# Side-chain replacements in a nanobody against an FKBP-type domain

The target was the FKBP-type PPIase domain of the 46 kDa FK506-binding nuclear protein from Spodoptera frugiperda.

Target sequence: GKVVMVYYEGRLKQNNKMFDNCVKGPGFKFRLGSKEVISGWDVGIAGMKVGGKRKIVCPPAMAYGAKGSPPVIPPNSTLVFEVDLKNVK

Starting nanobody, numbered sequentially: EVQLVESGGGVVQPGGSLRLSCAASGFTFSDYAMYWYRQAAGIERELIARINRDGLTYYVDSVKGRFTISRDNSENTMYLQMNSLRAEDTGLYYCAASLRMIPSIDIELYWGQGTLVTVSS

Backbone model:
């Protein structure tokens, strides 16, 4: 339920191509545990401390599944994120 | 109120070029990912290009190498430079904006009204 702000880089595991990032400004803001983001993030970021960094590997079931998020995220994609927790509300 | 206003559409011959603009107001432009979608007759809108808050671009294969998305945060404007236009590029081109990025579950988009591009001989 806490609001967090993160920097991140996201890549497709299959080809290591970066599909999105946020590494400037106040960061990417969301309410943790509230299904605002894919479940791999709600699970993988839980328990992080401010200043902490994690590599989070999200299999399709914890990302966008068989549908993907076309066209940027293909079907059945495993996503790899490097996440830097910048702030917690 | 959020407003997105596209301009620059028109009629061109195959092989020609157009530059589309999307003027944004009513929100902090630099906080938003910006998108171009197109819609041909009888088809659902499709994303063709995105530029995120930090400037990272994405293009669908059909436009890669021909279209260039860019943004000017000081002018609250996004652009689409379209080169080597083909008949299959004909359609309504929509500007869209979202605070949410991947990995968001719901990407709520604000939409412009569209600008028509017709590629015909």
């Amino acid at each position: 339920g806490k609001v967090v702000m993160v920097y991140y880089e996201g890549r497709l595991k299959q080809n290591n191509k970066m599909f999105d990032n946020c590494v400037k400004g106040p960061g990417f803001k969301f309410r943790l545990g509230s299904k605002e983001v894919i479940s791999g993030w709600d699970v993988g970021i839980a328990g992080m401390k401010v200043g902490g960094k994690r590599k989070i590997v999200c299999p399709p079931a914890m990302a966008y599944g068989a549908k993907g998020s076309p066209p940027v995220i293909p079907p059945n994609s495993t996503l790899v994120f490097e996440v830097d927790l910048k702030n917690v509300k | 109120e959020v407003q997105l206003v596209e301009s620059g559409g028109g009629v061109v011959q195959p092989g020609g070029s157009l530059r589309l603009s999307c003027a944004a107001s009513g929100f902090t432009f630099s906080d938003y990912a910006m998108y171009w979608y197109r819609q041909a007759a009888g088809i659902e809108r499709e994303l063709i290009a995105r530029i995120n808050r930090d400037g990272l671009t994405y293009y669908v294969d059909s436009v890669k190498g021909r279209f260039t998305i860019s943004r000017d945060n000081s002018e609250n404007t996004m652009y689409l430079q379209m080169n080597s236009l083909r008949a299959e590029d004909t359609g309504l081109y929509y500007c869209a904006a979202s605070l949410r990025m991947i990995p968001s579950i719901d990407i709520e988009l604000y939409w412009g009204q569209g600008t028509l591009v017709t590629v015909s001989s």

All structures and outcomes here were computational predictions, not laboratory measurements.

## Round 1: N52F and Y58Q

In the binder's CDR2, Asn52 hydrogen-bonded to target Asp20 and Asn21, while Tyr58 lay against target Pro71 and Val72. With N52F and Y58Q, predicted binding was greatly diminished. No reliable pose emerged. Phenylalanine cannot supply asparagine's side-chain hydrogen bonds, but either replacement could have been responsible.

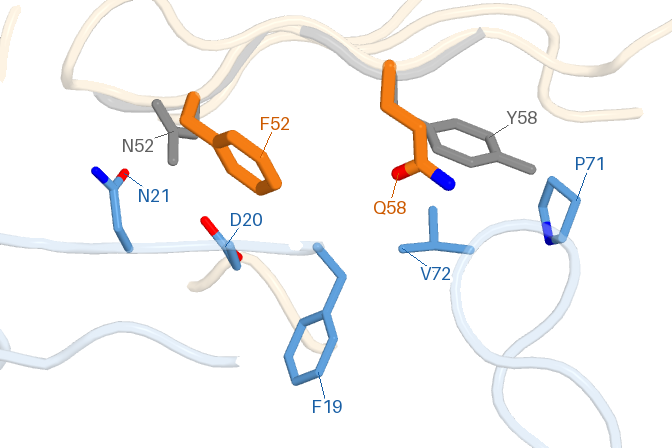
N52F and Y58Q overlaid on the earlier pose near target Asp20, Asn21 and Pro71, with old side chains gray, new ones orange and target residues blue. Here and below, any dashes link polar atoms that lie close in one sampled model; the discussion ignores those that don't recur across predictions.

## Round 2: L56G

Leu56 of CDR2 rested on target Met18 and Asp20. When L56G was made, predicted binding fell sharply. The binder could not be placed with confidence, perhaps because glycine removed a nonpolar contact and loosened the loop.

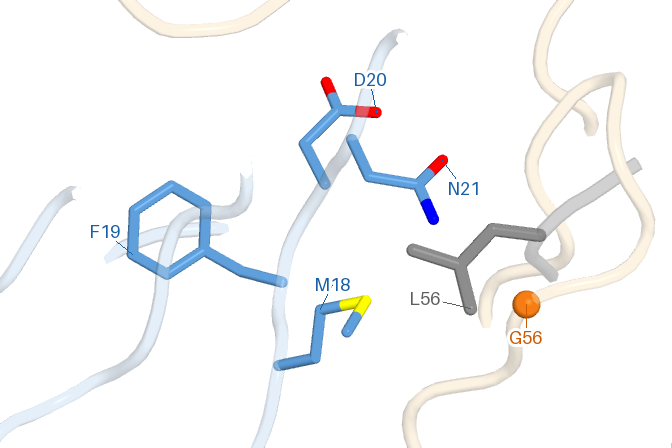
L56G beside target Met18, Phe19 and Asp20.

## Round 3: P103Q

Pro103 of CDR3 sat in a target pocket lined by Tyr8, Phe28, Val37, Ile38, Trp41 and Phe81. The prediction for P103Q, in short, was worse binding. Glutamine hydrogen-bonded to Tyr8 but no longer packed against Val37, Ile38 or Phe81. A compact, rigid ring probably suited this hydrophobic pocket better than a flexible amide.

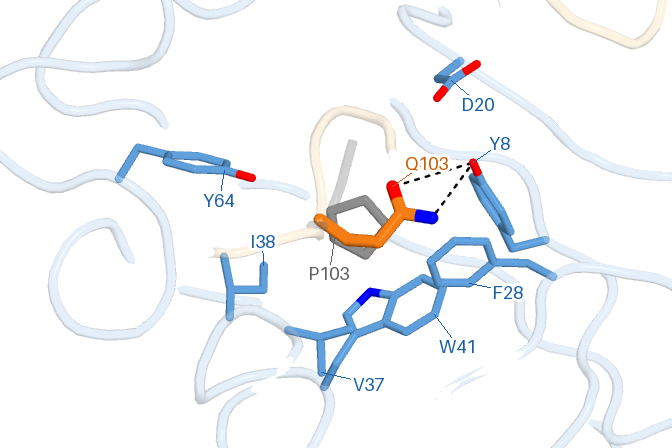
P103Q among target Tyr8, Phe28, Ile38 and Trp41.

## Round 4: S104G

Ser104 of CDR3 hydrogen-bonded through its backbone to target Tyr64. The S104G variant was expected to bind worse. That bond survived, but the salt bridge from binder Arg50 to target Asp20 disappeared. Glycine's flexibility may have unsettled the interface.

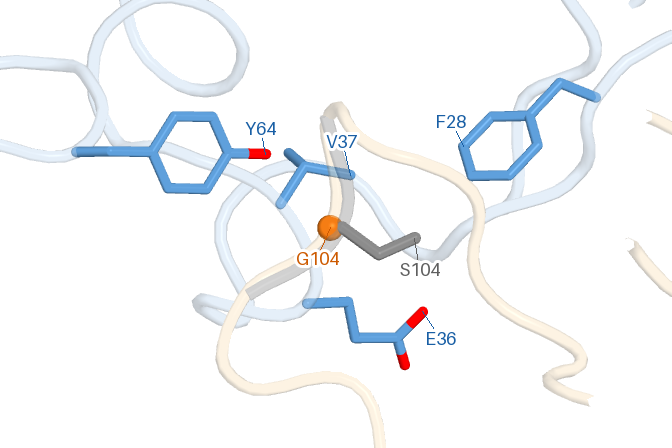
S104G near target Glu36, Val37 and Tyr64.

## Round 5: R50L and D54Q

In CDR2, Arg50 paired with target Asp20 and bonded to the Phe19 backbone, while Asp54 touched target Cys22 and Lys24 and bonded to the Val23 backbone. Against the incumbent, the R50L/D54Q variant's predicted binding was judged worse. Leu50 met target Val72, and Gln54 met target Asn21 and Lys24, but neither kept the old polar bonds. Losses at either site could have explained the decline.

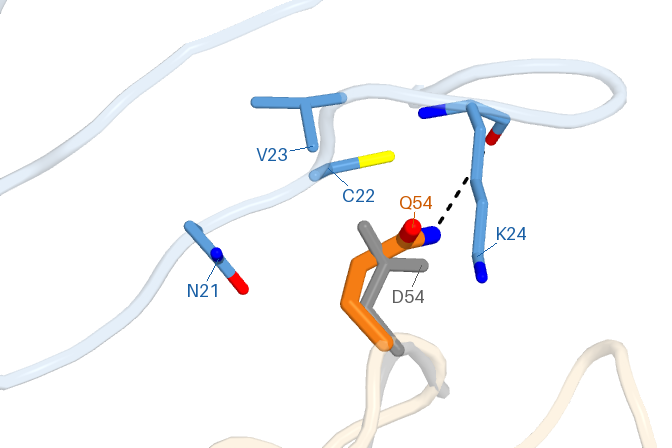
D54Q beside target Asn21 through Lys24.

## Round 6: Y58R and S104K

Binder Tyr58 bonded to the target's Pro71 backbone, and the binder's Ser104 backbone to target Tyr64. With Y58R and S104K, modelled binding was severely diminished. Without a dependable pose, contacts could not explain why these long, positive side chains fared poorly together. The starting design remained the incumbent.

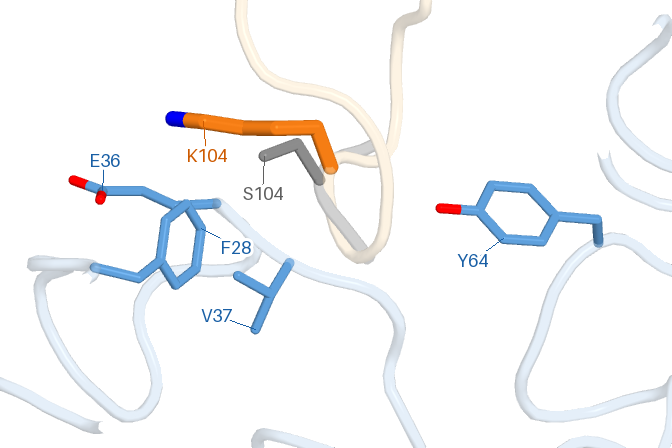
S104K near target Glu36, Val37 and Tyr64.

## Round 7: D54E

Binder Asp54 lay along the target stretch from Cys22 to Lys24. When D54E lengthened it by a methylene group, predicted binding rose. Glutamate touched target Asn21 through Lys24 and bonded to the backbones of both Val23 and Lys24, probably because its carboxylate could reach farther. D54E was carried forward.

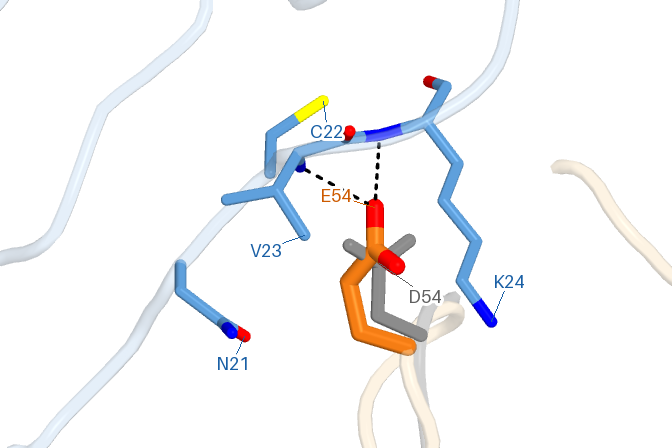
D54E alongside target Asn21, Cys22, Val23 and Lys24.

## Round 8: R53T and E54L

In CDR2, Arg53 bonded to the target backbone at Gly27, and Glu54 did so at Val23 and Lys24. The forecast for R53T with E54L was much weaker binding. Threonine made no lasting contact, while leucine kept glutamate's neighbors without its hydrogen bonds. Packing alone appeared insufficient here, although the replacements were not tested separately.

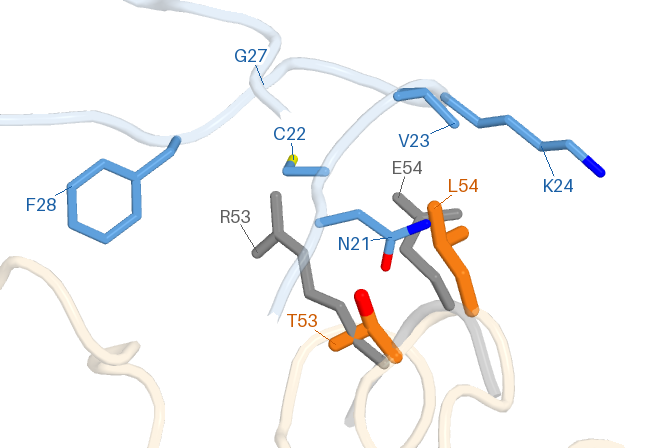
R53T and E54L near target Val23, Lys24 and Gly27.

## Round 9: R53K and M101N

Binder Arg53 reached target Gly27, and Met101 of CDR3 lay against target Asp20 and Phe28. The R53K/M101N variant was expected to bind far worse. Lys53 only grazed target Cys22, Asn101 bonded to target Tyr8, and binder Pro103 lost packing against target Val37 and Ile38. The missing Gly27 bond, the disturbed pocket or both may have mattered.

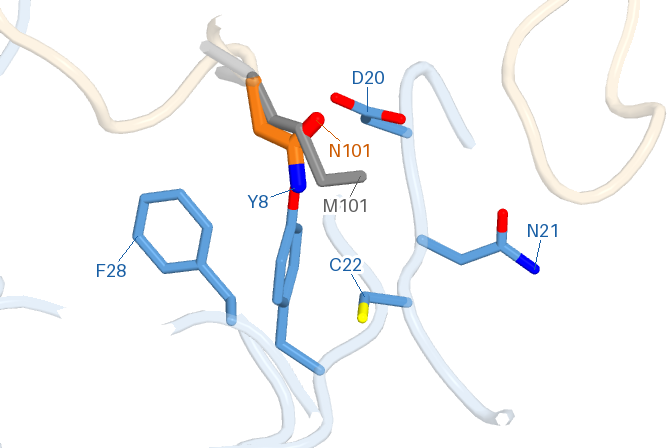
M101N near target Tyr8, Asp20 and Phe28.

## Round 10: L56I and I102L

Binder Leu56 covered target Met18 through Asp20, and Ile102 of CDR3 touched target Phe19, Tyr64, Val72 and Ile73. Compared with the incumbent, L56I with I102L had far worse computed binding. Leu102 kept those neighbors and added packing against Asp20, whereas Ile56 reached only Met18. This hinted that branching near the backbone fitted position 56 poorly, but did not clear I102L of blame.

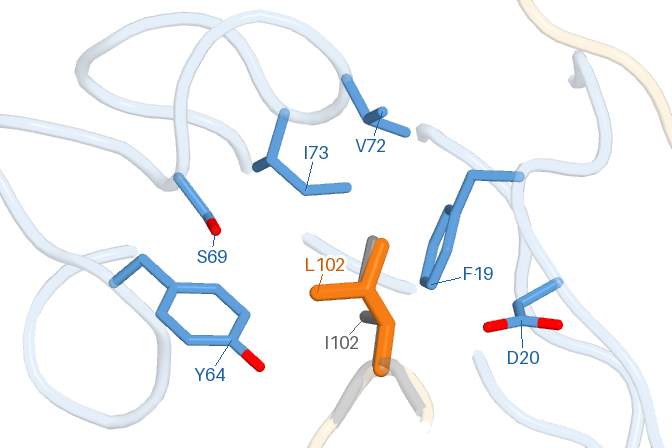
I102L among target Phe19, Tyr64, Val72 and Ile73.

## Round 11: M101G

Binder Met101 leaned on target Asp20 and Phe28. In mutant M101G, predicted binding was roughly preserved. Glycine merely brushed the target, while binder Pro103 picked up contact with Phe28, suggesting that methionine was dispensable. The incumbent was nevertheless retained.

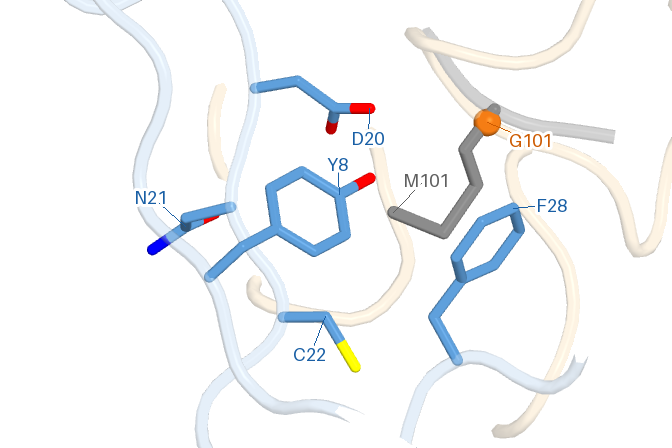
M101G beside target Tyr8, Asp20 and Phe28.

## Round 12: I102Y

Binder Ile102 occupied the target patch formed by Phe19, Tyr64, Val72 and Ile73. When I102Y was introduced, predicted binding went up. Tyrosine kept these contacts and also pressed against target Asp20. Leucine had touched the same residues, so any advantage probably lay in how a broad ring fitted this partly aromatic surface. I102Y joined D54E in the incumbent.

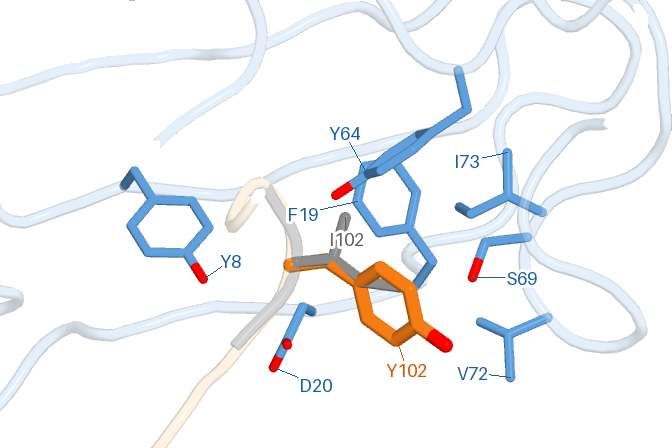
I102Y among target Phe19, Asp20, Tyr64 and Val72.

## Round 13: E54Y and I105V

Binder Glu54 bonded to the target backbone at Val23 and Lys24, and Ile105 of CDR3 lay across target Glu36, Val37 and Ile38. For E54Y with I105V, the prediction was much poorer binding. Tyr54 lost the Val23 bond, Val105 fell short of Ile38, and binder Arg53 released target Gly27. Both added bulk in CDR2 and reduced reach in CDR3 were plausible causes.

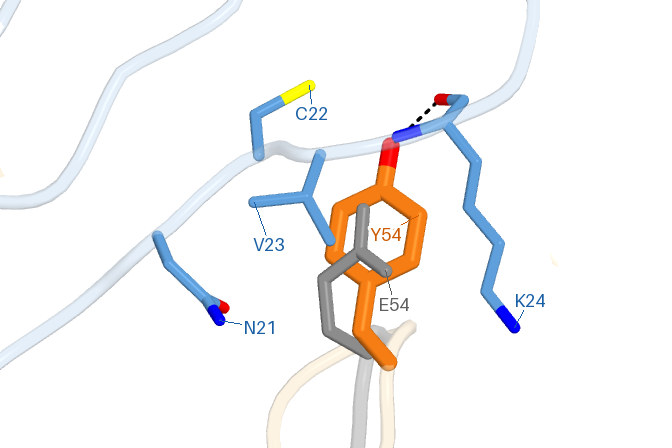
E54Y beside target Asn21 through Lys24.

## Round 14: Y102K

Binder Tyr102 contacted target Phe19, Asp20, Tyr64, Val72 and Ile73. The Y102K variant was predicted to bind far worse. Lysine gained a hydrogen bond to target Ser69 but stopped packing against Asp20 and Val72. A slender, charged side chain was presumably a poor substitute for a ring on this largely nonpolar patch.

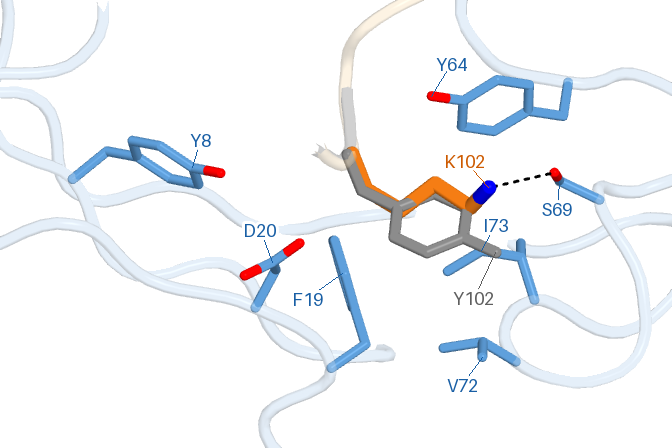
Y102K near target Phe19, Ser69 and Val72.

## Round 15: N52Y

Binder Asn52 hydrogen-bonded to target Asp20 and Asn21. Set against the incumbent, N52Y was judged far worse in modelled binding. Tyrosine only skimmed target Asn21 and Cys22, and the binder shifted, bringing different framework residues against the target loop around Pro71. The ring probably could not fit where the small amide had bonded.

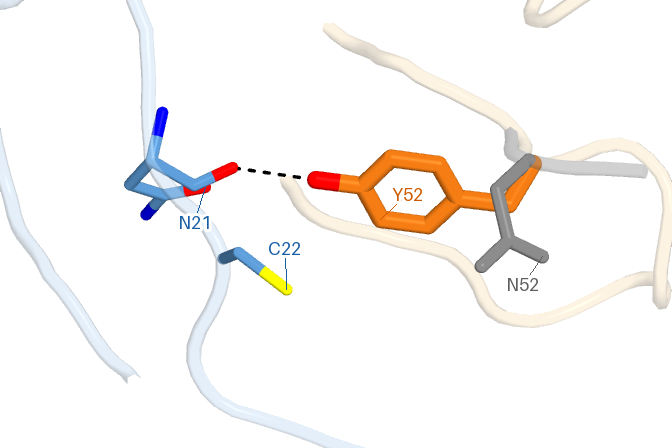
N52Y near target Asn21 and Cys22, with the old binder overlaid on the new pose.

## Round 16: Y58H and M101G

Binder Tyr58 touched target Pro71 and Val72, and binder Met101 touched target Asp20 and Phe28. With Y58H and M101G, predicted binding was enhanced. Histidine gave up tyrosine's bond to the Pro71 backbone but kept its packing and added target Phe19. Elsewhere, Asp31 of CDR1 met target Pro26. M101G had been neutral earlier, which pointed to the smaller ring at 58, but that test preceded I102Y, so a joint effect remained possible. Both replacements were carried forward.

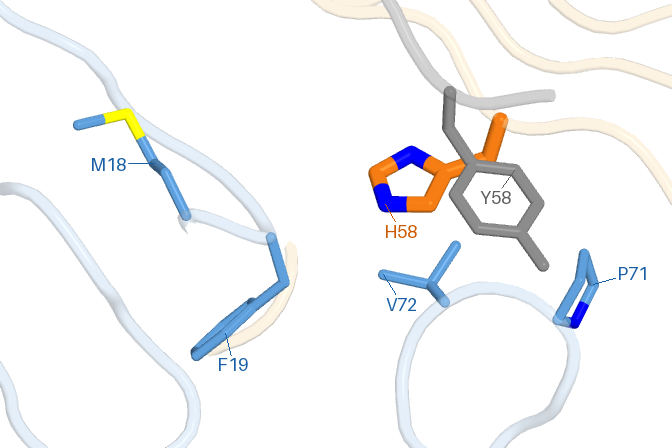
Y58H beside target Phe19, Pro71 and Val72.

## Round 17: R53W and Y102F

Binder Arg53 contacted target Cys22 and Gly27, while binder Tyr102 filled the target patch that included Tyr64 and Ile73. When R53W and Y102F were made, predicted binding went down. Tryptophan bonded to the target backbone at Asn21 instead of Gly27, and phenylalanine lost packing against Tyr64 and Ile73. Either change could have been costly, so the value of tyrosine's hydroxyl stayed unresolved.

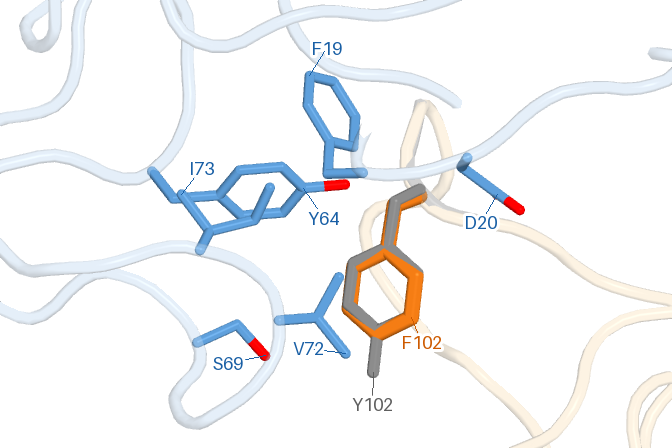
Y102F among target Phe19, Tyr64 and Ile73.

## The design with D54E, Y58H, M101G and I102Y

The best design came from round 16, and its predicted binding was far better than the starting nanobody's, with a confidently modelled interface.

Final sequence: EVQLVESGGGVVQPGGSLRLSCAASGFTFSDYAMYWYRQAAGIERELIARINREGLTHYVDSVKGRFTISRDNSENTMYLQMNSLRAEDTGLYYCAASLRGYPSIDIELYWGQGTLVTVSS

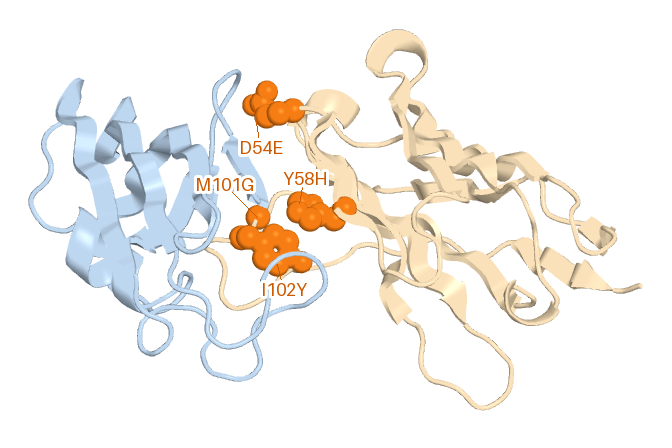
The final complex, with the target pale blue, the binder pale orange and side chains that differ from the start as orange spheres.

## What this target wants from a binder

The predictions favored a CDR3 that filled the target's hydrophobic pocket and covered its rim. Binder Pro103 sat among target Tyr8, Phe28, Val37 and Trp41, while aromatic Tyr102 covered target Phe19, Tyr64, Val72 and Ile73. Binder Ser104 and Ile105 added backbone hydrogen bonds, and position 101 needed no side chain.

In CDR2, they favored a small amide at 52 and glutamate at 54, which in the final model formed a salt bridge with target Lys24. Leucine at 56 and histidine at 58 flanked target Phe19. Binder Arg50 and Arg53, bonded to target Asp20 and Gly27 respectively, seemed worth keeping, though neither was replaced alone.

The predictions disfavored a bulky ring at binder position 52, glycine at 56 or 104, lysine at 102 and glutamine at 103. At 102 and 103, a new hydrogen bond did not appear to repay the loss of nonpolar packing.